# Side-chain swaps in an antibody Fv against an EF-hand domain-containing protein

The target, an EF-hand domain-containing protein from Planctomycetia, or possibly one domain of it: MTTLAAPTTWVESIGALRLPSRSDRRLRELMDRNNEGRLSPDEREELESLVELSESMSLVRAEALRLLGRSPQ

The starting Fv: VH: EVQLVESGGGLVQPGGSLRLSCAASGFPSWDRYTHWVRQAPGKGLEWLGEIDREDGSTDYADSVKGRFTISADTSKNTAYLQMNSLRAEDTAVYYCARDRFKYPLRPFHYWGQGTLVTVSS VL: DIQMTQSPSSLSASVGDRVTITCRASQDIDDLLAWYQQKPGKAPKLLIYSYGILASGVPSRFSGSGSGTDFTLTISSLQPEDFATYYCQQYVIGPFTFGQGTKVEIK

Predicted structure:
């Protein structure tokens, strides 16, 4: 197993990753439409793309915060 | 149409071996992970392990590590679970599962029907 | 390993009831939680992923909420086809552990 040293400030910036506010709003709008049964096929593709990005960021953010001994906010 | 089909279950004696198959169809060629999950009679779901079909890497739950081996044949769209040194507590329905997204960290959108393995004298 | 603890282990309810099932993770899993429904003799079926997104074909009476360590599945008006066992699952770090299950039975 190989490990790398990284600056604490870099790990902190990863722990602060969030979707930009416009993308986050769009994701929430699409989630609402999905949950109300009003999602078009094009909107489903958009939702799945934003979910893929959001979940990838959540994984990386959660690991960074765990390494820093912090809880996600 | 996306489909997963497990096969190879049956009755086996303690200490024996059995190989399960998970045949996949309708999945895009870039789909990477196949997971194995089991459920003992009347019990909950237990994740057993996974294989990344892209590079062949595997990971296992501690309960089966060293006894079970996951492999895949990408030319046949099939994953395998080799079970060795079987014990009575391995009696369960065995499922394979996959995600619908390219990124492998999504929950299991697709499940097979399950195949029963009974470990008994 | 991340432990997932569901509550209650079982419940009895009538058609039309509001049902709430909770799931607690032993460490922060952000929003990476799924809920599955399983009927006897059948494979699990994904209901909810990513803290509140309904999977395709799942009725709107199902909803999910929570984040971090505490999550809730709600069925707003229980239907006859909803009598089943429900499982939560974290998918942030392998092993991708499941809760022990909650059996919803007809009263």
């Amino acid at each position: 197993m190989t490990t790398l040293a990284a600056p604490t400030t870099w790990v902190e910036s990863i722990g602060a990753l969030r979707l930009p506010s416009r993308s986050d709003r769009r994701l929430r709008e699409l989630m609402d439409r999905n949950n109300e049964g009003r999602l078009s096929p094009d909107e489903r593709e958009e939702l799945e793309s934003l979910v893929e990005l959001s979940e990838s960021m959540s994984l990386v953010r959660a690991e960074a915060l765990r390494l820093l001994g912090r809880s996600p906010q | 149409e996306v489909q997963l089909v497990e096969s190879g279950g049956g009755l086996v004696q303690p200490g024996g071996s059995l190989r399960l198959s998970c045949a996949a169809s309708g999945f895009p060629s870039w789909d990477r992970y196949t997971h194995w999950v089991r459920q003992a009679p009347g019990k909950g779901l237990e994740w057993l392990g996974e294989i990344d079909r892209e590079d062949g890497s595997t990971d296992y739950a501690d309960s089966v590590k060293g006894r079970f081996t996951i492999s895949a044949d990408t030319s046949k769209n099939t994953a395998y679970l080799q079970m060795n040194s079987l014990r009575a507590e391995d009696t369960a329905v065995y499922y394979c599962a996959r995600d619908r997204f390219k990124y492998p960290l999504r929950p299991f959108h697709y499940w097979g029907q399950g195949t029963l393995v009974t470990v008994s004298s | 390993d991340i432990q997932m603890t569901q509550s209650p282990s079982s419940l009895s309810a009538s058609v039309g009831d509001r049902v709430t099932i909770t799931c607690r993770a032993s460490q922060d899993i952000d929003d990476l939680l799924a809920w599955y429904q399983q009927k006897p003799g059948k494979a699990p079926k994904l209901l909810i992923y990513s803290y509140g997104i309904l999977a395709s074909g799942v009725p709107s009476r199902f909803s999910g909420s929570g984040s971090g360590t505490d999550f809730t599945l709600t069925i707003s008006s229980l239907q006859p086809e909803d009598f089943a066992t429900y499982y939560c699952q974290q998918y942030v770090i392998g092993p991708f552990t499941f809760g022990q299950g909650t059996k919803v039975e007809i009263k």

The site was largely helical. It offered nonpolar side chains (Leu27, Met31, Leu47, Val51, Leu59, Ala62), polar ones (Asn34, Asn35, Ser54, Ser56, Ser58) and charges (Arg28, Glu52, Glu55, Arg61), with Ser71 and Pro72 in a loop.

All structures and binding effects described here were computed, and none was measured. Numbering runs sequentially along each chain. Binder residues are marked VH or VL, and unmarked residues belong to the target.

## VH Tyr103 to Phe, VL Asp28 to Asn and VL Val92 to Thr

With VH tyrosine 103 to phenylalanine, VL aspartate 28 to asparagine and VL valine 92 to threonine, predicted binding came out weaker than for the starting design. Neither Fv could be placed reliably on the target, so contacts offered no explanation.

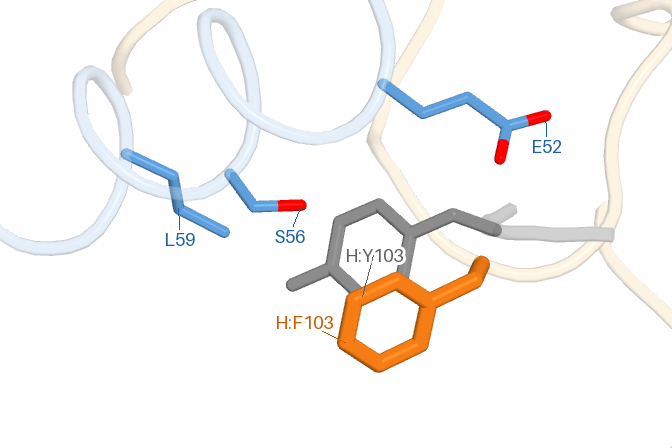
VH Tyr103 to Phe with target Glu52, Ser56 and Leu59; in close-ups, old side chains are gray, new ones orange and target residues blue. In every panel, a dashed line is a polar contact in that particular model; the text follows the consensus of the predictions, so the two can differ.

## VH Phe101 to Trp

The VH phenylalanine 101 to tryptophan mutant was predicted to bind about the same as the start. The CDR-H3 ring grew larger, but the binding position remained uncertain.

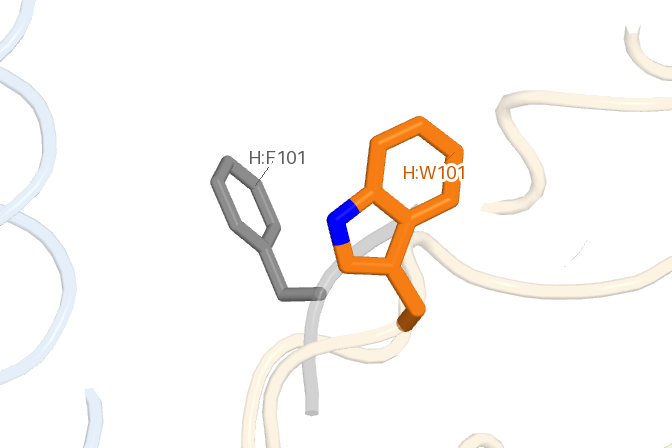
VH Phe101 to Trp, with the old binder laid onto the new pose and no target residue near enough to draw.

## VL Tyr49 to Phe

With VL tyrosine 49 to phenylalanine in place, the modelled Fv engaged the target about as well as the start. Removing this framework hydroxyl left the complex ill-defined.

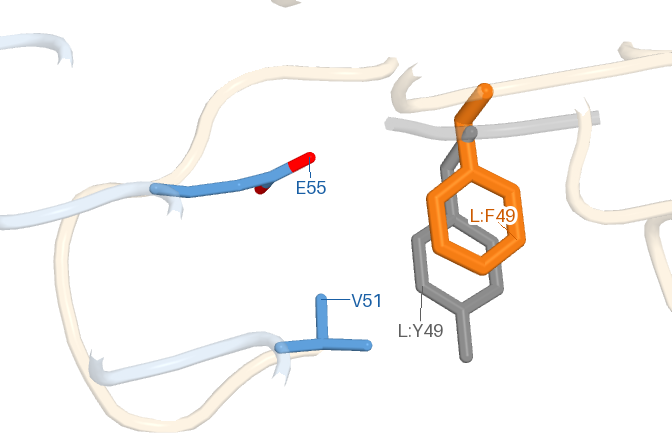
VL Tyr49 to Phe with target Val51 and Glu55.

## VL Tyr51 to Gln

With VL tyrosine 51 to glutamine, computed binding was about equal to that of the start, still the best design so far. Trading this CDR-L2 ring for a flexible amide produced no dependable pose.

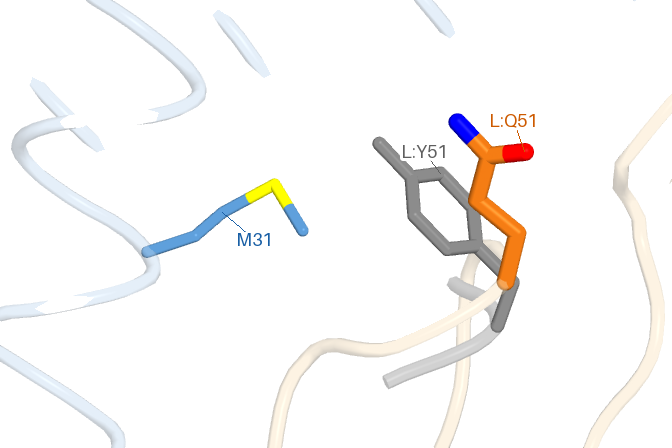
VL Tyr51 to Gln with target Met31.

## VL Ser50 to His

The VL serine 50 to histidine mutant was predicted to bind far more tightly than the start and became the best design so far. The Fv now took up a well-defined position, in which the new CDR-L2 side chain lay against Met31 and Glu55 and hydrogen-bonded to Glu55.

An imidazole reaches farther than a serine hydroxyl and combines a flat packing face with a hydrogen-bond donor. That probably suited a spot where a methionine adjoined a carboxylate.

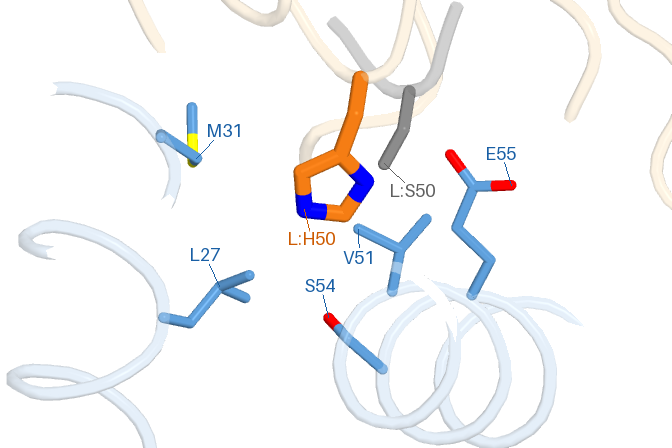
VL Ser50 to His with target Leu27, Met31, Val51, Ser54 and Glu55.

## VL Tyr91 to His

With VL tyrosine 91 to histidine in place, the target was predicted to be engaged less well than by the best design so far. The CDR-L3 tyrosine had both packed against Glu55 and hydrogen-bonded to it, whereas histidine only grazed Glu55 and Leu59. The shorter side chain apparently could not span the gap, and tyrosine stayed.

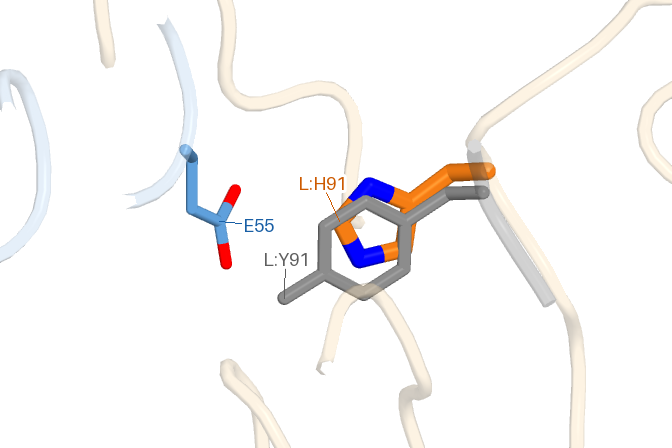
VL Tyr91 to His with target Glu55.

## VL Leu32 to Tyr, Tyr49 to Phe and Tyr51 to Glu

With VL leucine 32 to tyrosine, tyrosine 49 to phenylalanine and tyrosine 51 to glutamate, predicted binding came out far weaker than for the best design so far. The pose became uncertain again.

Previously, VL Leu32 had nestled against Glu55, Ser58 and Leu59, while VL Tyr51 had covered Met31 and hydrogen-bonded to target Arg28. VL Tyr49 had only brushed Val51. Crowding at the leucine's position or loss of the ring over Met31 could have been responsible, but the effects were inseparable. All were dropped.

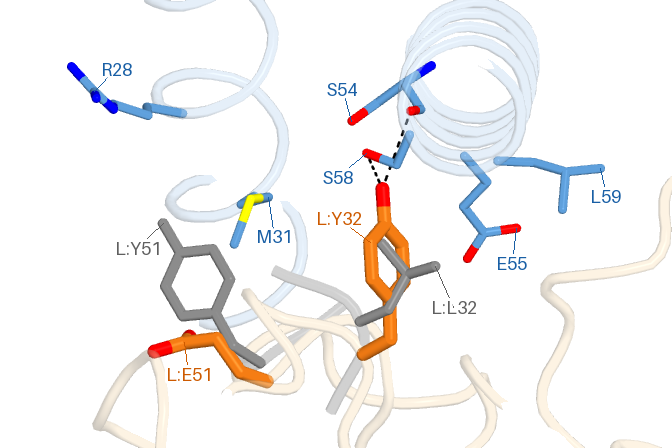
VL Leu32 to Tyr and Tyr51 to Glu with target Arg28, Met31, Ser54, Glu55, Ser58 and Leu59.

## VH Phe101 to Thr, VH Leu105 to Ile and VL Asp28 to Arg

The mutant combining VH phenylalanine 101 to threonine, VH leucine 105 to isoleucine and VL aspartate 28 to arginine was predicted to bind more tightly than the best design so far, and replaced it.

The swapped residues did not explain the gain. VH Phe101 had rested on Glu48 and VH Leu105 on Glu55, yet neither replacement made a lasting contact. VL Asp28 had packed and hydrogen-bonded with Pro72 and Gln73, whereas the arginine sat near the like-charged Arg18.

Elsewhere, VL Asp31 gained hydrogen bonds to Ser54 and Ser58, VL Asp30 lost its bond to Ser58, and VL Gln27 met Pro72. VH Arg100 lost both a salt bridge to Glu48 and an unfavorable approach to Arg44. The benefit may have come from this rearrangement, with no single swap creditable.

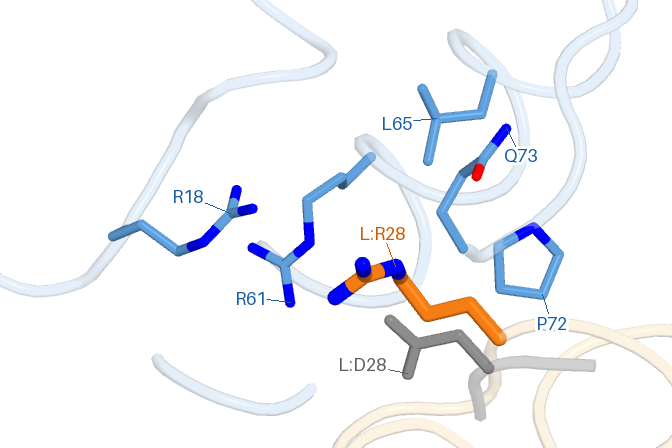
VL Asp28 to Arg with target Arg18, Arg61, Leu65, Pro72 and Gln73.

## VL Gly52 to Pro

With VL glycine 52 to proline in place, the modelled Fv engaged the target far less well than the best design so far. The CDR-L2 backbone kept its hydrogen bond to Asn35, and VL His50 gained one to Ser54, but VL Asp31 lost Ser54 and VL Gln27 left Pro72. These shifts hardly accounted for so large a drop. Proline may have strained a turn that needed glycine's backbone freedom, and glycine was retained.

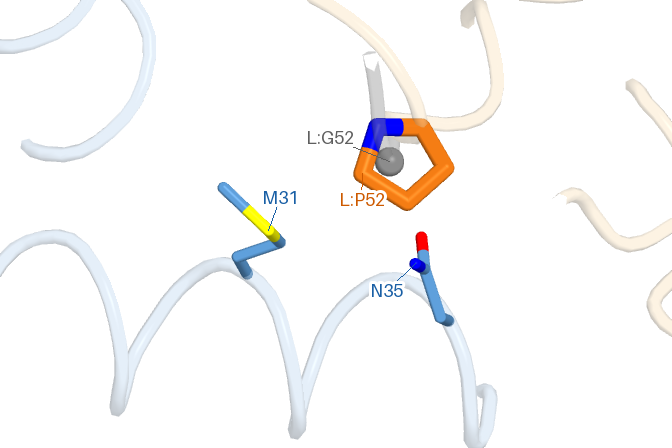
VL Gly52 to Pro with target Met31 and Asn35.

## VH Tyr103 to Phe, VL Asp31 to Gly and VL Ile53 to Val

With VH tyrosine 103 to phenylalanine, VL aspartate 31 to glycine and VL isoleucine 53 to valine, computed binding came out far weaker than for the best design so far. The phenylalanine lost the tyrosine's packing on Glu52, and glycine gave up the aspartate's hydrogen bonds to Ser54 and Ser58. Valine preserved the Met31 contact and added Leu47. The losses plausibly outweighed that addition, and none of the swaps was kept.

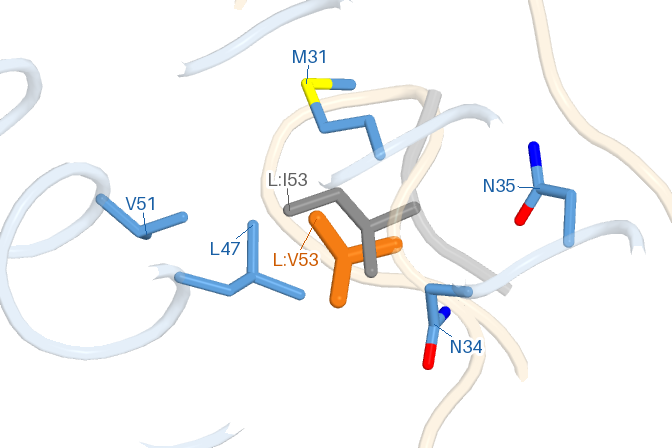
VL Ile53 to Val with target Met31, Asn34, Asn35, Leu47 and Val51.

## VH Tyr103 to Asp, VH Pro104 to His and VL Ile93 to Lys

The mutant carrying VH tyrosine 103 to aspartate, VH proline 104 to histidine and VL isoleucine 93 to lysine was predicted to bind about the same as the best design so far, which stayed unchanged.

The aspartate gave up the tyrosine's contact with Glu52 and lay near the like-charged Glu48. However, histidine packed on Glu52 and Ser56 where proline had touched Glu55, and VH Ile105 reached Val51. VL position 93 merely skimmed Arg66 either way. Gains and losses may have cancelled.

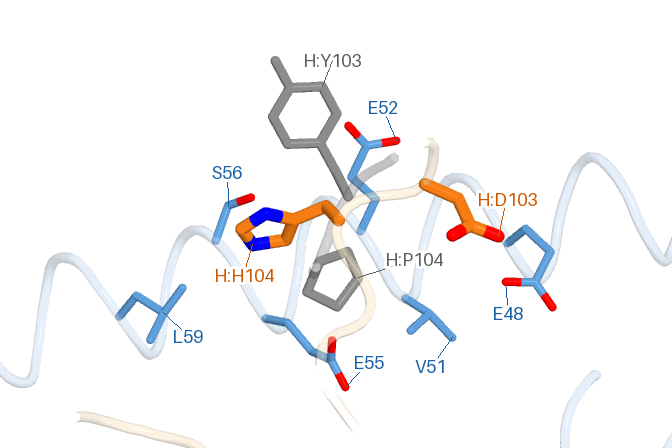
VH Pro104 to His and Tyr103 to Asp with target Glu48, Val51, Glu52, Glu55, Ser56 and Leu59.

## VL Arg28 to His, Asp31 to Glu and Tyr51 to Glu

With VL arginine 28 to histidine, aspartate 31 to glutamate and tyrosine 51 to glutamate in place, predicted engagement was far worse than for the best design so far, and the swaps were discarded.

Several changes looked favorable. Histidine removed the like-charge approach to Arg18, and VL Glu51 formed a salt bridge with target Arg28. VL Glu31 held Ser54 but lost Ser58, which VL Asp30 picked up. The ring over Met31 was gone, however, and an exposed ion pair may have been poor compensation. That inference fitted the earlier mutant containing VL Glu51, although neither isolated the swap.

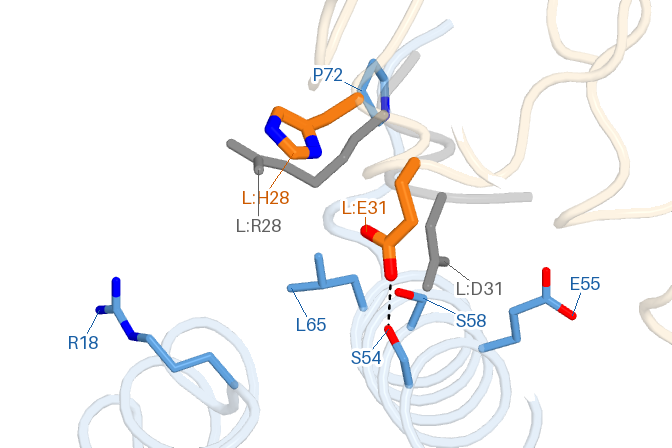
VL Asp31 to Glu and Arg28 to His with target Arg18, Ser54, Glu55, Ser58, Leu65 and Pro72.

## VH Pro107 to Arg

With VH proline 107 to arginine, predicted binding came out stronger than for the best design so far, and the swap was carried forward. Proline had made no persistent contact, whereas the long, positive arginine reached from CDR-H3 to form a salt bridge with Glu55. VH Tyr103 also gained packing and a hydrogen bond there.

VL Asp30 bonded to Ser58, while VL Asp31 released both serines and VL His50 left Val51. Fuller pairing of the Glu55 carboxylate seemed to be worth more than the contacts surrendered.

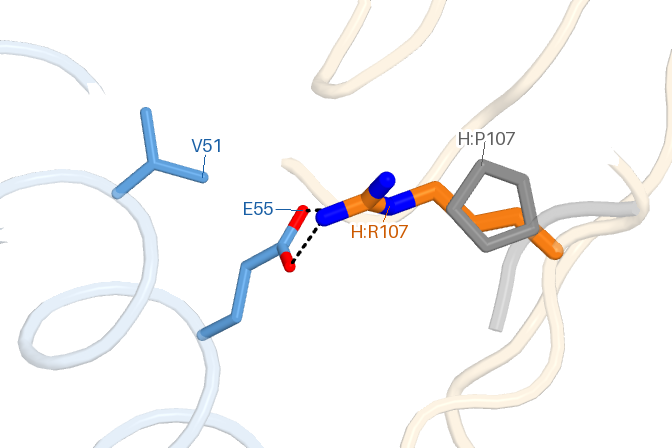
VH Pro107 to Arg with target Val51 and Glu55.

## VH Tyr103 to Phe, VH Ile105 to Tyr and VL Leu54 to Tyr

The mutant with VH tyrosine 103 to phenylalanine, VH isoleucine 105 to tyrosine and VL leucine 54 to tyrosine was predicted to bind far more weakly than the best design so far and was set aside.

VH Phe103, lacking a hydroxyl, lost the hydrogen bond to Glu55 and shifted from Glu52 and Glu55 to Ser56 and Leu59. VH Tyr105 kept the packing that isoleucine by now made on Glu55 and Leu59, adding hydrogen bonds to Ser56 and the Glu52 backbone. VL Tyr54 preserved the contacts with Asn34 and Asn35, but VL Ile93 left Ala62. The lost Glu55 bond or the added bulk may have been costly despite the new contacts.

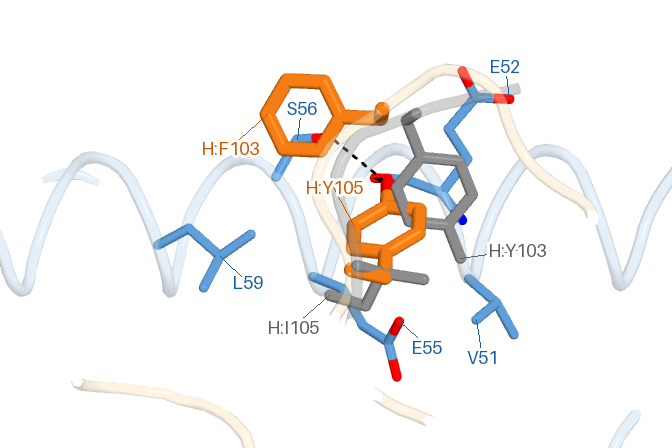
VH Ile105 to Tyr and Tyr103 to Phe with target Val51, Glu52, Glu55, Ser56 and Leu59.

## VL Leu32 to Glu

With VL leucine 32 to glutamate in place, the modelled Fv engaged the target less well than the best design so far, so leucine stayed. The glutamate hydrogen-bonded to Ser58 but lost this CDR-L1 position's packing on Ser58 and Leu59 and brought a negative charge beside Glu55. VH Tyr103 stopped packing on Glu55, and VH Pro104 replaced VH Ile105 against Leu59. Repulsion and poorer nonpolar fit were the likely costs.

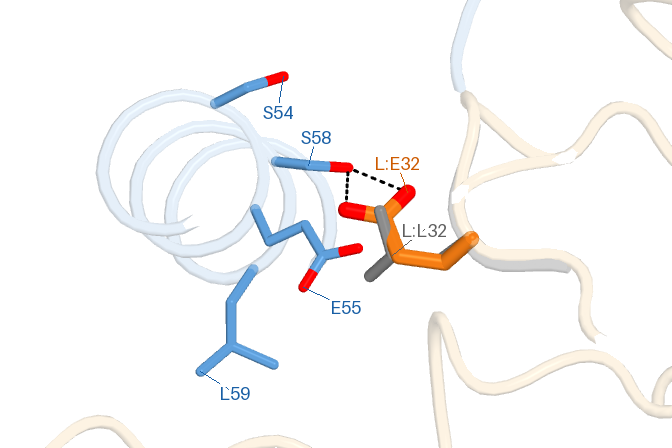
VL Leu32 to Glu with target Ser54, Glu55, Ser58 and Leu59.

## The final design

The best design overall: VH: EVQLVESGGGLVQPGGSLRLSCAASGFPSWDRYTHWVRQAPGKGLEWLGEIDREDGSTDYADSVKGRFTISADTSKNTAYLQMNSLRAEDTAVYYCARDRTKYPIRRFHYWGQGTLVTVSS VL: DIQMTQSPSSLSASVGDRVTITCRASQRIDDLLAWYQQKPGKAPKLLIYHYGILASGVPSRFSGSGSGTDFTLTISSLQPEDFATYYCQQYVIGPFTFGQGTKVEIK

It carried VH Thr101, Ile105 and Arg107 with VL Arg28 and His50. Its modelled interface was well defined, and its predicted binding was far stronger than that of the start.

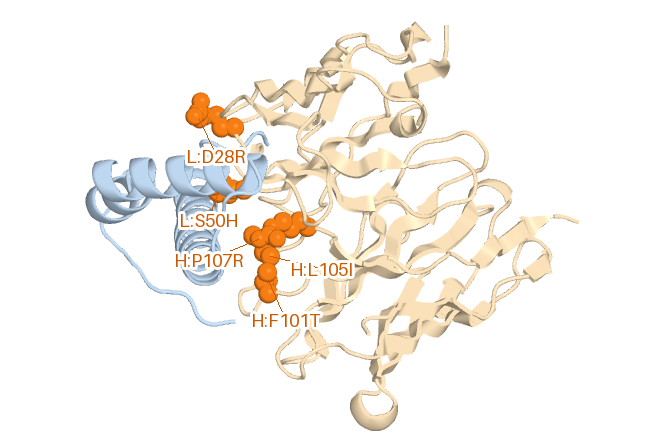
The final complex, with the target pale blue, the binder pale orange and side chains that differ from the start as orange spheres.

## What the target wants from a binder

Above all, the predictions favored surrounding Glu55 with hydrogen-bond donors and a positive charge: VL His50, VL Tyr91, VH Tyr103 and VH Arg107. Single swaps supported the first two and the last, while the case for VH Tyr103 was less direct.

Around this center, the favored design used aliphatic side chains against Leu59 (VL Leu32, VH Ile105) and Ala62 (VL Ile93), and covered Met31 with VL His50, Tyr51 and Ile53. VL Asp30 paired with Ser58 and Arg61, and the backbone of VL Gly52 and Leu54 held the Asn34–Asn35 edge.

The predictions disfavored an acid at VL 32, a shorter ring at VL 91 and proline at VL 52. Glutamate at VL 51 and phenylalanine at VH 103 appeared only in combinations predicted to bind more weakly, so they remained suspect. Added hydrogen bonds or salt bridges generally did not improve predicted binding when they came at the expense of contacts with Glu55 or Met31.